Interviewer: The target is a phage tail assembly protein from Thermodesulfobacteriota: MRTVDIELKYPVTVDGHEYKKLSMRAPKVRDQIVAQKASGKEEMELTLFANLCEITPDVLEELELADYSQLHSAYHDFLS

The starting antibody Fv, numbered sequentially along each chain, is: VH: QVQLQESGPGLVKPSETLSLTCTVSGGSVRSHYSSWIRQPPGKGLEWIGYIDFYGGTNYNPSLRSRVTISVDTSKNQFSLKLSSVTAADTAVYYCARVTPMRYRGGFSIAIWGQGTMVTVSS VL: DIQMTQSPSSLSASVGDRVTITCQASQDISTFLNWYQQKPGKAPKLLIYDASSLLTGVPSRFSGSGSGTDFTFTISSLQPEDIATYYCQQGGGPPLTFGLGTKVDIK

A model of the two together, with the target as the first chain:
């Protein structure tokens, strides 16, 4: 399974769990299908990235935008 | 911050369906895996199942034929139905949030409700 | 299903003692092992995830170690408020399974 690691510049704590690094797997069509069940475009992307990193959307909501930008870049790198 | 509260009847007759609801506050039911765990009096913990944030379910094989876990996103609630109950189903029932962190710790359970006692008796 | 064998089933120790609880999985679960504390009449409380990571806010006298099938939970200096039953739980995947618990009392 192709994956990329993302070191967080600003680690987050959600439900007492500390996140210093995330690991995103390469997206498949089934991941997009599952994310489309979300009720909006922003929620769809959070759901997609949460699935690819195998975490909950709450973790992504707590990230600094600099770190979220890293996830966005990693995702688009898989598409090219 | 996130809080879970179980509600439902404390007494259920044999052969009927046990039905419980968990109300989520301080967070969204769509942001976590929602789970039920039970504990018979004086005994250990038994995981019943979870429902993920887009509706996929996973149930303990020992209970799978009798269990339904569902989500009502408009009320920010999730529920348990356990059919055909017997005295063996008497337990404290906890609702909980499961934290998937696949590369670290796997599935952990950081947030639990207070628990509600359900007695199965005639 | 992955069976979790926890020992001892109970123990008594004095305040200040080092307490050790072990948990063995029936198959390799990597580091996907969590530890919970349950006080009478209360819900379980997660203390340690990923075998050795302390949940934020948990006192540093609690620790965990191990990987594969053999795991250890330690209280370095037992306190009166640590009277509880402790459970291990495998988190590698469903069905999620718990050890039978270790009841810890003060002498």
């Amino acid at each position: 399974m192709r994956t990329v690691d993302i070191e967080l510049k600003y680690p987050v704590t959600v439900d007492g769990h500390e996140y210093k690094k995330l690991s995103m797997r390469a997206p498949k069509v089934r991941d997009q299908i599952v994310a489309q069940k979300a009720s909006g475009k922003e929620e769809m992307e959070l759901t997609l990235f949460a699935n690819l990193c195998e975490i909950t959307p709450d973790v992504l909501e707590e990230l600094e935008l600099a770190d979220y930008s890293q996830l966005h870049s990693a995702y688009h790198d898989f598409l090219s | 911050q996130v809080q879970l509260q179980e509600s439902g009847p404390g007494l259920v007759k044999p052969s009927e369906t046990l039905s419980l609801t968990c109300t989520v506050s301080g967070g969204s039911v769509r942001s976590h895996y929602s789970s039920w765990i039970r504990q018979p009096p004086g005994k250990g913990l038994e995981w019943i199942g979870y429902i993920d944030f887009y509706g996929g379910t996973n149930y303990n094989p020992s209970l799978r034929s009798r269990v339904t876990i569902s989500v009502d996103t408009s009320k920010n609630q999730f529920s348990l139905k356990l059919s055909s109950v017997t005295a063996a189903d008497t337990a404290v029932y906890y609702c909980a949030r499961v934290t998937p962190m696949r590369y670290r710790g796997g599935f952990s359970i950081a947030i639990w409700g207070q628990g509600t006692m359900v007695t199965v008796s005639s | 299903d992955i069976q979790m064998t926890q020992s001892p089933s109970s123990l008594s120790a004095s305040v200040g003692d080092r307490v050790t609880i072990t948990c063995q999985a029936s198959q390799d679960i990597s580091t996907f092992l969590n530890w919970y504390q349950q006080k009478p009449g209360k819900a379980p409380k997660l203390l340690i995830y990923d075998a050795s990571s302390l949940l934020t806010g948990v006192p540093s006298r609690f620790s965990g170690s191990g990987s594969g099938t053999d795991f250890t939970f330690t209280i370095s200096s037992l306190q009166p408020e640590d009277i509880a039953t402790y459970y291990c739980q495998q988190g590698g995947g469903p069905p999620l399974t718990f050890g039978l618990g270790t009841k810890v009392d003060i002498k």

Designer: Every structure and outcome here is a computed prediction, with no laboratory measurement behind it.

Interviewer: Take heavy-chain phenylalanine 53 to glutamine, tyrosine 54 to valine and serine 108 to glutamate. What do the original residues touch?

Designer: On the target, Phe53 rests against Thr47, Ala50 and Pro57, Tyr54 meets Val34, Thr47 and Asn51, and Ser108 hydrogen-bonds to His17. The modelled interaction gets much weaker, with no reliable placement. Removing both rings may strip too much packing.

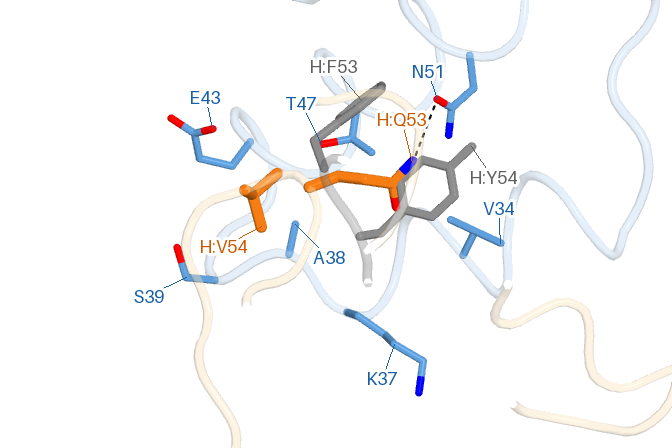
Heavy-chain phenylalanine 53 to glutamine and tyrosine 54 to valine near target Val34, Thr47 and Asn51, with old side chains gray, new ones orange and target residues blue. Only one of the repeated predictions is pictured each time, with dashes for its possible hydrogen bonds; some don't hold up in repeat predictions, and the text doesn't count them.

Interviewer: What about heavy-chain histidine 32 to arginine, tyrosine 54 to leucine and methionine 101 to asparagine?

Designer: His32 hydrogen-bonds to target Asp58, Tyr54 to Asn51, and Met101 lies against His17 and Tyr19. This variant is expected to be a stronger binder and becomes the parent. Arg32 forms salt bridges with target Asp15 and Asp58, Leu54 contacts Val34, Ala38 and Asn51, and Asn101 has no steady partner. Positive charge plausibly suits those aspartates, though no mutation is isolated.

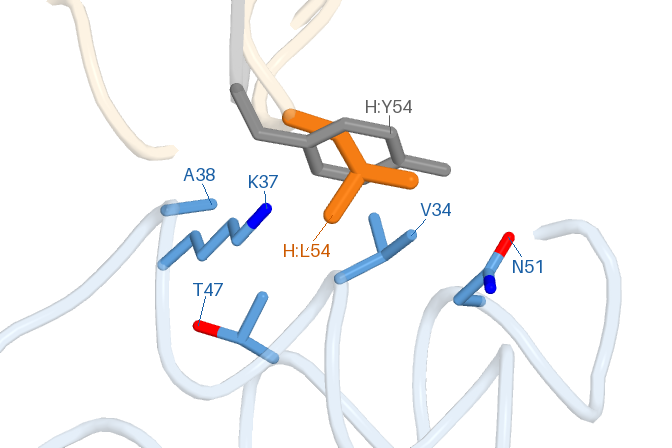
Heavy-chain tyrosine 54 to leucine near target Val34, Ala38 and Asn51.

Interviewer: And heavy-chain serine 31 to tyrosine and aspartate 52 to tyrosine, with light-chain threonine 31 to serine?

Designer: Only Ser31 has a steady contact, including a backbone hydrogen bond to target Asp58. Predicted binding falls sharply, and the docking becomes uncertain. The old contacts don't explain why.

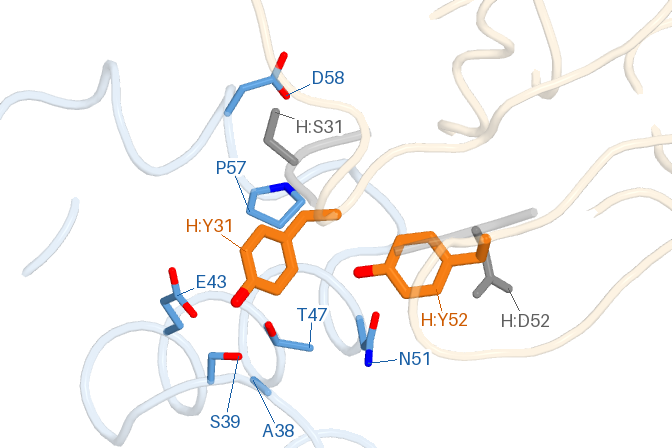
Heavy-chain serine 31 and aspartate 52, each to tyrosine, near target Glu43, Asn51 and Asp58.

Interviewer: Next, heavy-chain arginine 32 to asparagine, phenylalanine 53 to asparagine and serine 108 to histidine?

Designer: Arg32 pairs with both target aspartates, Phe53 covers a patch including Thr47 and Pro57, and Ser108 bonds to His17. A much weaker binder is expected. No dependable complex emerges, perhaps because charge pairing and nonpolar packing go together.

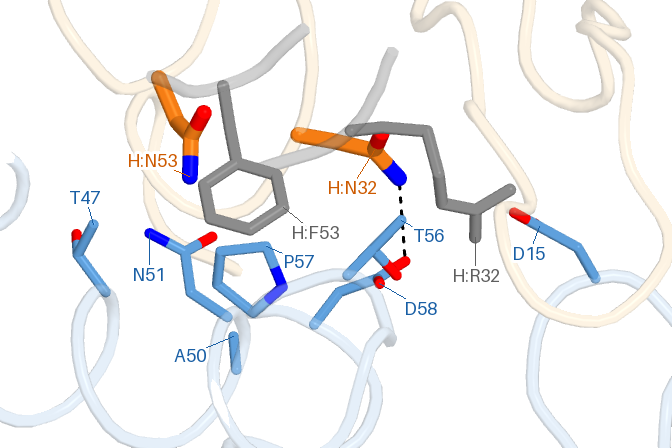
Heavy-chain phenylalanine 53 and arginine 32, each to asparagine, near target Asp15, Pro57 and Asp58.

Interviewer: How about heavy-chain serine 31 to arginine, with light-chain threonine 31 to serine and serine 53 to threonine?

Designer: Heavy-chain Ser31 touches target Asp58, while the light-chain pair has no steady contacts. The modelled interaction gets far weaker. Arg31 makes salt bridges with target Glu43 and Glu61, but the Asp58 backbone bond goes, and heavy-chain Leu54 leaves Ala38. Extra charge pairs apparently don't guarantee a better fit.

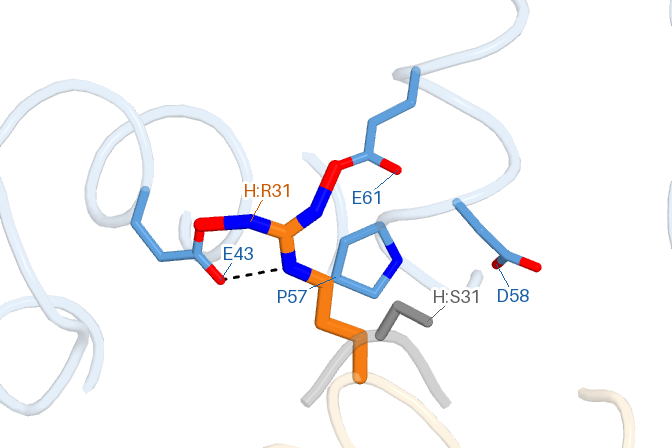
Heavy-chain serine 31 to arginine near target Glu43, Asp58 and Glu61.

Interviewer: Suppose we combine heavy-chain arginine 32 to phenylalanine and threonine 99 to isoleucine with light-chain leucine 55 to glutamine.

Designer: Arg32 bridges the target aspartates, Thr99 grazes His17 and Tyr19, and Leu55 sits against Gly16 and His17. The expected result is a far weaker binder. Phe32 only brushes target Thr56, Ile99 meets His17, and Gln55 hydrogen-bonds to Asp15 and His17. Light-chain Thr56 loses its backbone-to-backbone bond with target Gly16, so disturbance of that loop may contribute.

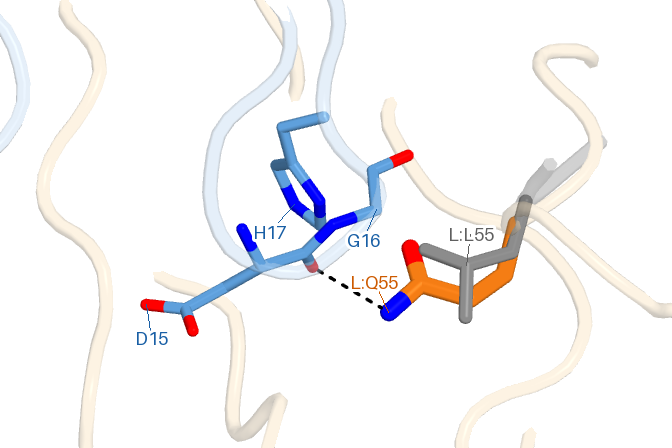
Light-chain leucine 55 to glutamine near target Asp15, Gly16 and His17.

Interviewer: What of heavy-chain leucine 54 to serine and threonine 99 to asparagine, plus light-chain leucine 55 to alanine?

Designer: Leu54 contacts target Val34, Ala38 and Asn51, while Thr99 and Leu55 adjoin His17. The modelled interaction weakens greatly, leaving no trustworthy arrangement. Shortening both leucines probably removes useful nonpolar surface.

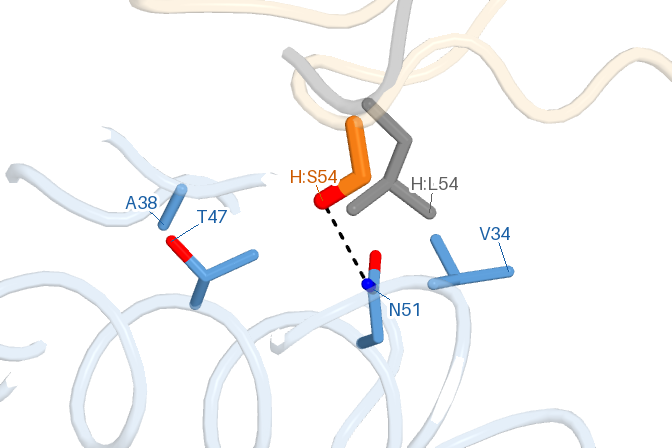
Heavy-chain leucine 54 to serine near target Val34, Ala38 and Asn51.

Interviewer: Then heavy-chain serine 31 to lysine and arginine 97 to alanine, with light-chain tyrosine 49 to leucine?

Designer: Ser31 and Arg97 engage target Asp58, the latter through a salt bridge. Tyr49 lies on His17 and bonds to Glu18's backbone. This is expected to be a weaker binder. Lys31 pairs with target Glu43 and Glu61, Ala97 loses contact, and Leu49 keeps only His17. The new salt bridges seemingly cannot offset the losses.

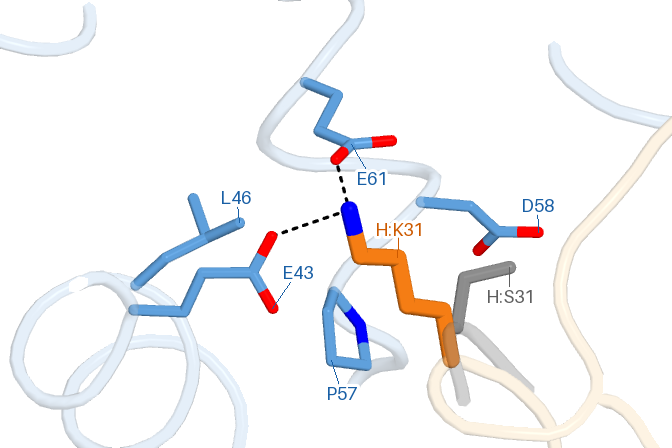
Heavy-chain serine 31 to lysine near target Glu43, Asp58 and Glu61.

Interviewer: And heavy-chain serine 31 to leucine, phenylalanine 53 to leucine and arginine 97 to asparagine?

Designer: Ser31 and Arg97 hold target Asp58, and Phe53 covers neighbouring Thr56 and Pro57. Modelled binding drops steeply, with no convincing orientation. Asparagine cannot replace arginine's charge, which may be part of the reason.

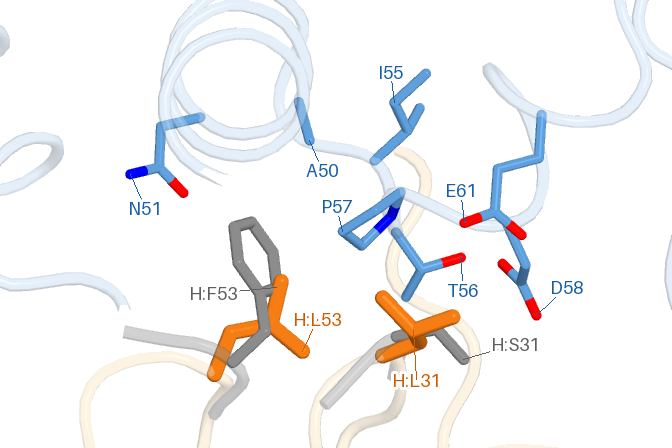
Heavy-chain phenylalanine 53 and serine 31, each to leucine, near target Pro57 and Asp58.

Interviewer: What happens with heavy-chain serine 31 to glycine and proline 100 to leucine, plus light-chain tyrosine 49 to proline?

Designer: The originals touch target Asp58, Ile55 and Thr56, and His17 and Glu18, respectively. The modelled interaction becomes much weaker and its geometry unclear. Proline at 49 removes a ring and could distort the antibody framework.

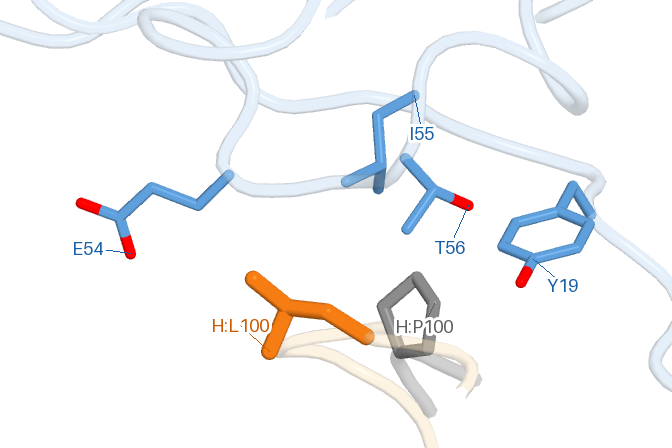
Heavy-chain proline 100 to leucine near target Ile55 and Thr56.

Interviewer: Consider heavy-chain tyrosine 33 to lysine, threonine 99 to tryptophan and isoleucine 111 to leucine.

Designer: Tyr33 rests on target Thr56, Thr99 skims His17 and Tyr19, and Ile111 meets Asp15. The variant is expected to bind far more weakly and has no reliable placement. Tryptophan may be too bulky there.

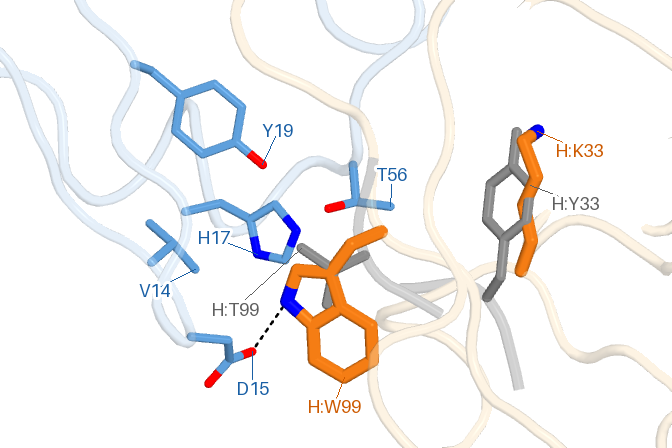
Heavy-chain threonine 99 to tryptophan and tyrosine 33 to lysine near target His17, Tyr19 and Thr56.

Interviewer: Now heavy-chain serine 31 to tyrosine, with light-chain tyrosine 49 to glutamine and threonine 56 to leucine?

Designer: Ser31 bonds to target Asp58, Tyr49 covers His17, and Thr56 hydrogen-bonds to Gly16. The prediction is a much weaker binder, without a settled complex. The light-chain mutations may loosen the hold around target Gly16 and His17.

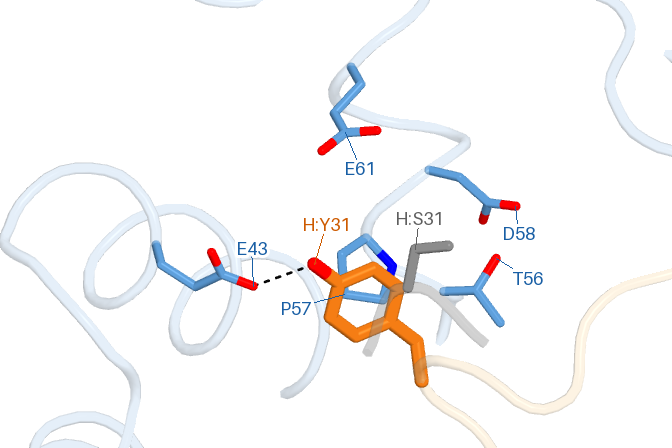
Heavy-chain serine 31 to tyrosine near target Glu43, Pro57 and Asp58.

Interviewer: How about heavy-chain isoleucine 111 to leucine, with light-chain leucine 55 to isoleucine and threonine 56 to valine?

Designer: These sit along target Asp15, Gly16 and His17. The modelled interaction is essentially unchanged, so the parent stays. Leu111 grazes Asp15, Ile55 preserves its contacts, and Val56 keeps the backbone-to-backbone bond with Gly16 while reaching Thr13. Similar shapes seem sufficient here.

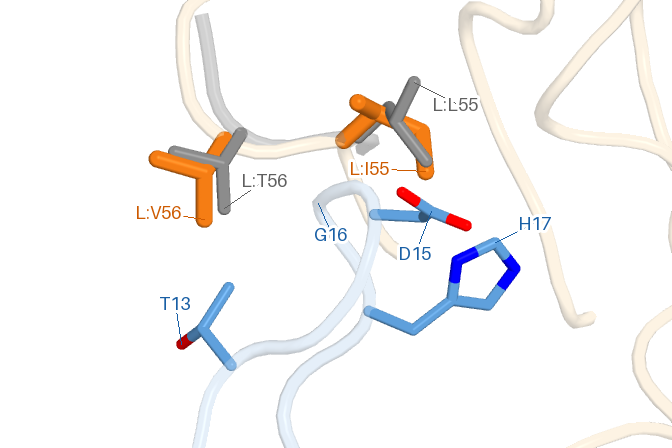
Light-chain leucine 55 to isoleucine and threonine 56 to valine near target Thr13, Gly16 and His17.

Interviewer: And heavy-chain serine 31 to tyrosine, proline 100 to tyrosine and serine 108 to aspartate?

Designer: Ser31 touches target Asp58, Pro100 meets Ile55 and Thr56, and Ser108 bonds to His17. The modelled interaction gets stronger, making this the parent. Tyr31 spreads across target Glu43, Leu46, Pro57, Asp58 and Glu61. Tyr100 hydrogen-bonds to Glu54 and contacts Ile55, while Asp108 bonds to and nestles against His17. Heavy-chain Arg97 also gains target Asp15. Broader coverage probably helps, but Tyr31 also appears in much weaker predictions, so credit stays shared.

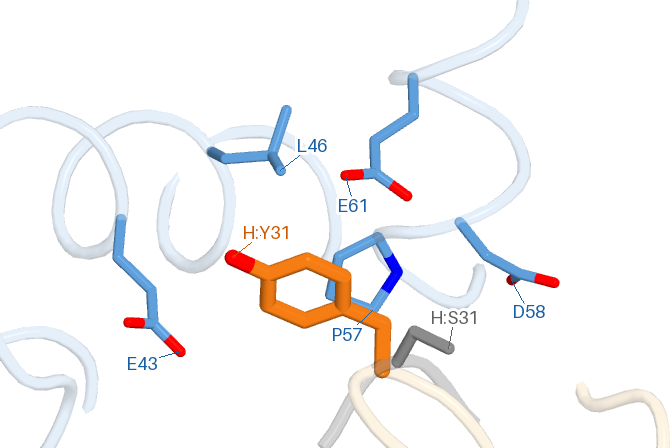
Heavy-chain serine 31 to tyrosine near target Glu43, Leu46, Pro57, Asp58 and Glu61.

Interviewer: Next, heavy-chain aspartate 52 to tyrosine, threonine 57 to isoleucine and arginine 97 to lysine?

Designer: Only Arg97 has steady partners, target Asp15 and Asp58. A far weaker binder is expected, with uncertain docking. Lysine may bridge two carboxylates less well than arginine's broad tip, or Tyr52 may crowd its loop.

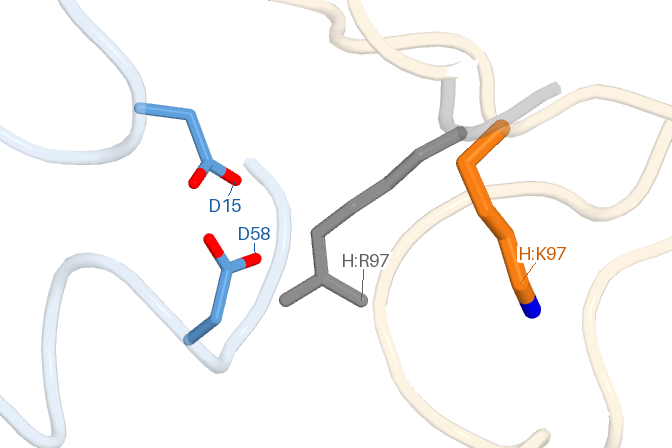
Heavy-chain arginine 97 to lysine near target Asp15 and Asp58.

Interviewer: What about heavy-chain phenylalanine 53 to serine and alanine 110 to histidine, with light-chain threonine 56 to leucine?

Designer: Phe53 contacts target Thr56 and Pro57, Ala110 brushes Asp15 and His17, and light-chain Thr56 bonds to Gly16. The modelled interaction gets much weaker, and no credible arrangement appears. Lost packing at 53 or crowding near the target's Gly16 loop could be responsible.

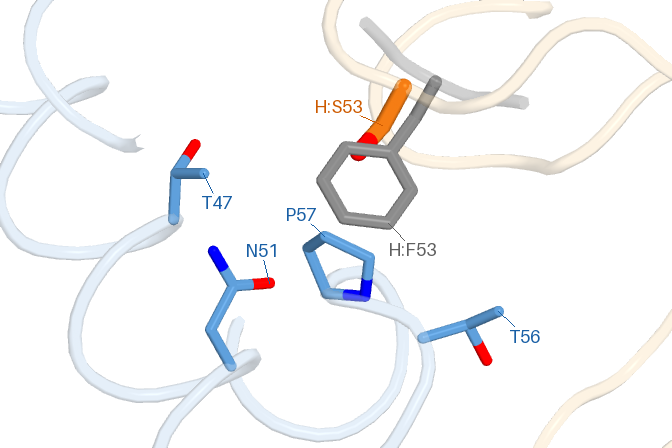
Heavy-chain phenylalanine 53 to serine near target Thr56 and Pro57.

Interviewer: And heavy-chain arginine 32 to serine and phenylalanine 53 to methionine, plus light-chain tyrosine 49 to phenylalanine?

Designer: Arg32 bridges target Asp15 and Asp58, Phe53 meets Thr56 and Pro57, and Tyr49 covers His17. Expected binding holds about level, and the parent remains. Ser32 only grazes Asp58, Met53 contacts Glu43, Thr47 and Pro57, and Phe49 retains His17. New backbone bonds from heavy-chain Tyr31 and Tyr100 may compensate, so Arg32 appears dispensable in this setting.

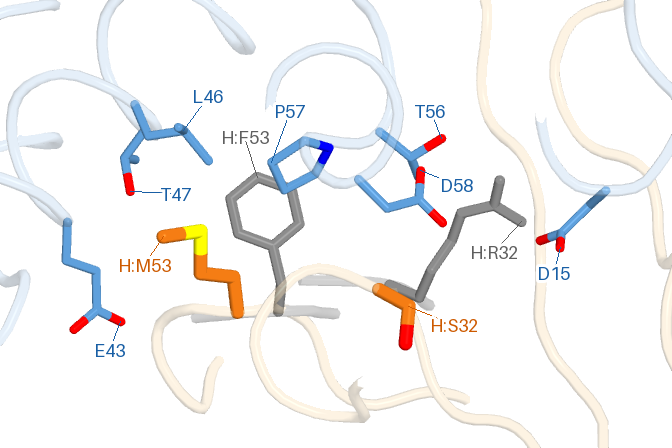
Heavy-chain phenylalanine 53 to methionine and arginine 32 to serine near target Asp15, Thr47, Pro57 and Asp58.

Interviewer: Which design comes out best overall?

Designer: That parent, carrying heavy-chain Tyr31, Arg32, Leu54, Tyr100, Asn101 and Asp108. It is expected to be a much stronger binder than the start, with a moderately confident predicted interface: VH: QVQLQESGPGLVKPSETLSLTCTVSGGSVRYRYSSWIRQPPGKGLEWIGYIDFLGGTNYNPSLRSRVTISVDTSKNQFSLKLSSVTAADTAVYYCARVTYNRYRGGFDIAIWGQGTMVTVSS VL: DIQMTQSPSSLSASVGDRVTITCQASQDISTFLNWYQQKPGKAPKLLIYDASSLLTGVPSRFSGSGSGTDFTFTISSLQPEDIATYYCQQGGGPPLTFGLGTKVDIK

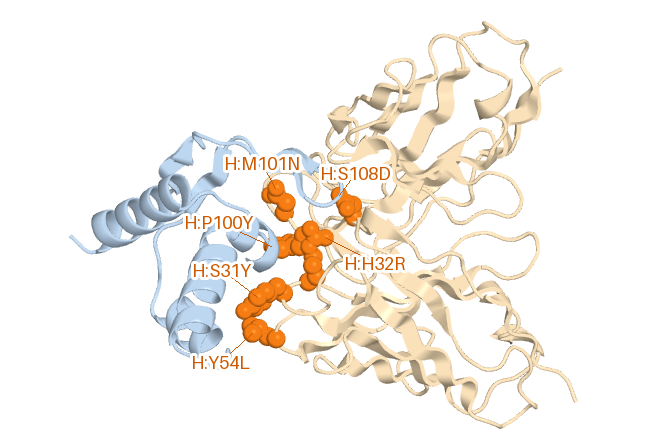
The final complex, with the target pale blue, the binder pale orange and side chains differing from the start as orange spheres.

Interviewer: What does this target want from a binder?

Designer: The predictions favor positive charge facing target Asp15 and Asp58, especially heavy-chain Arg97, whose replacement always accompanies weaker modelled binding. They favor heavy-chain tyrosines at 31 and 100, covering the surfaces around target Pro57 and Glu54, and sizeable nonpolar residues at 53 and 54, such as phenylalanine or methionine followed by leucine.

Around target Gly16 and His17, they favor a small hydrogen-bonding residue at heavy-chain 108, with an aromatic ring at light-chain 49, leucine or isoleucine at 55, and threonine or valine at 56.

They disfavor positive charge at heavy-chain 31, tyrosine at 52, polar residues at 53 and replacing Thr99. Because mutations come in groups, each preference remains an inference.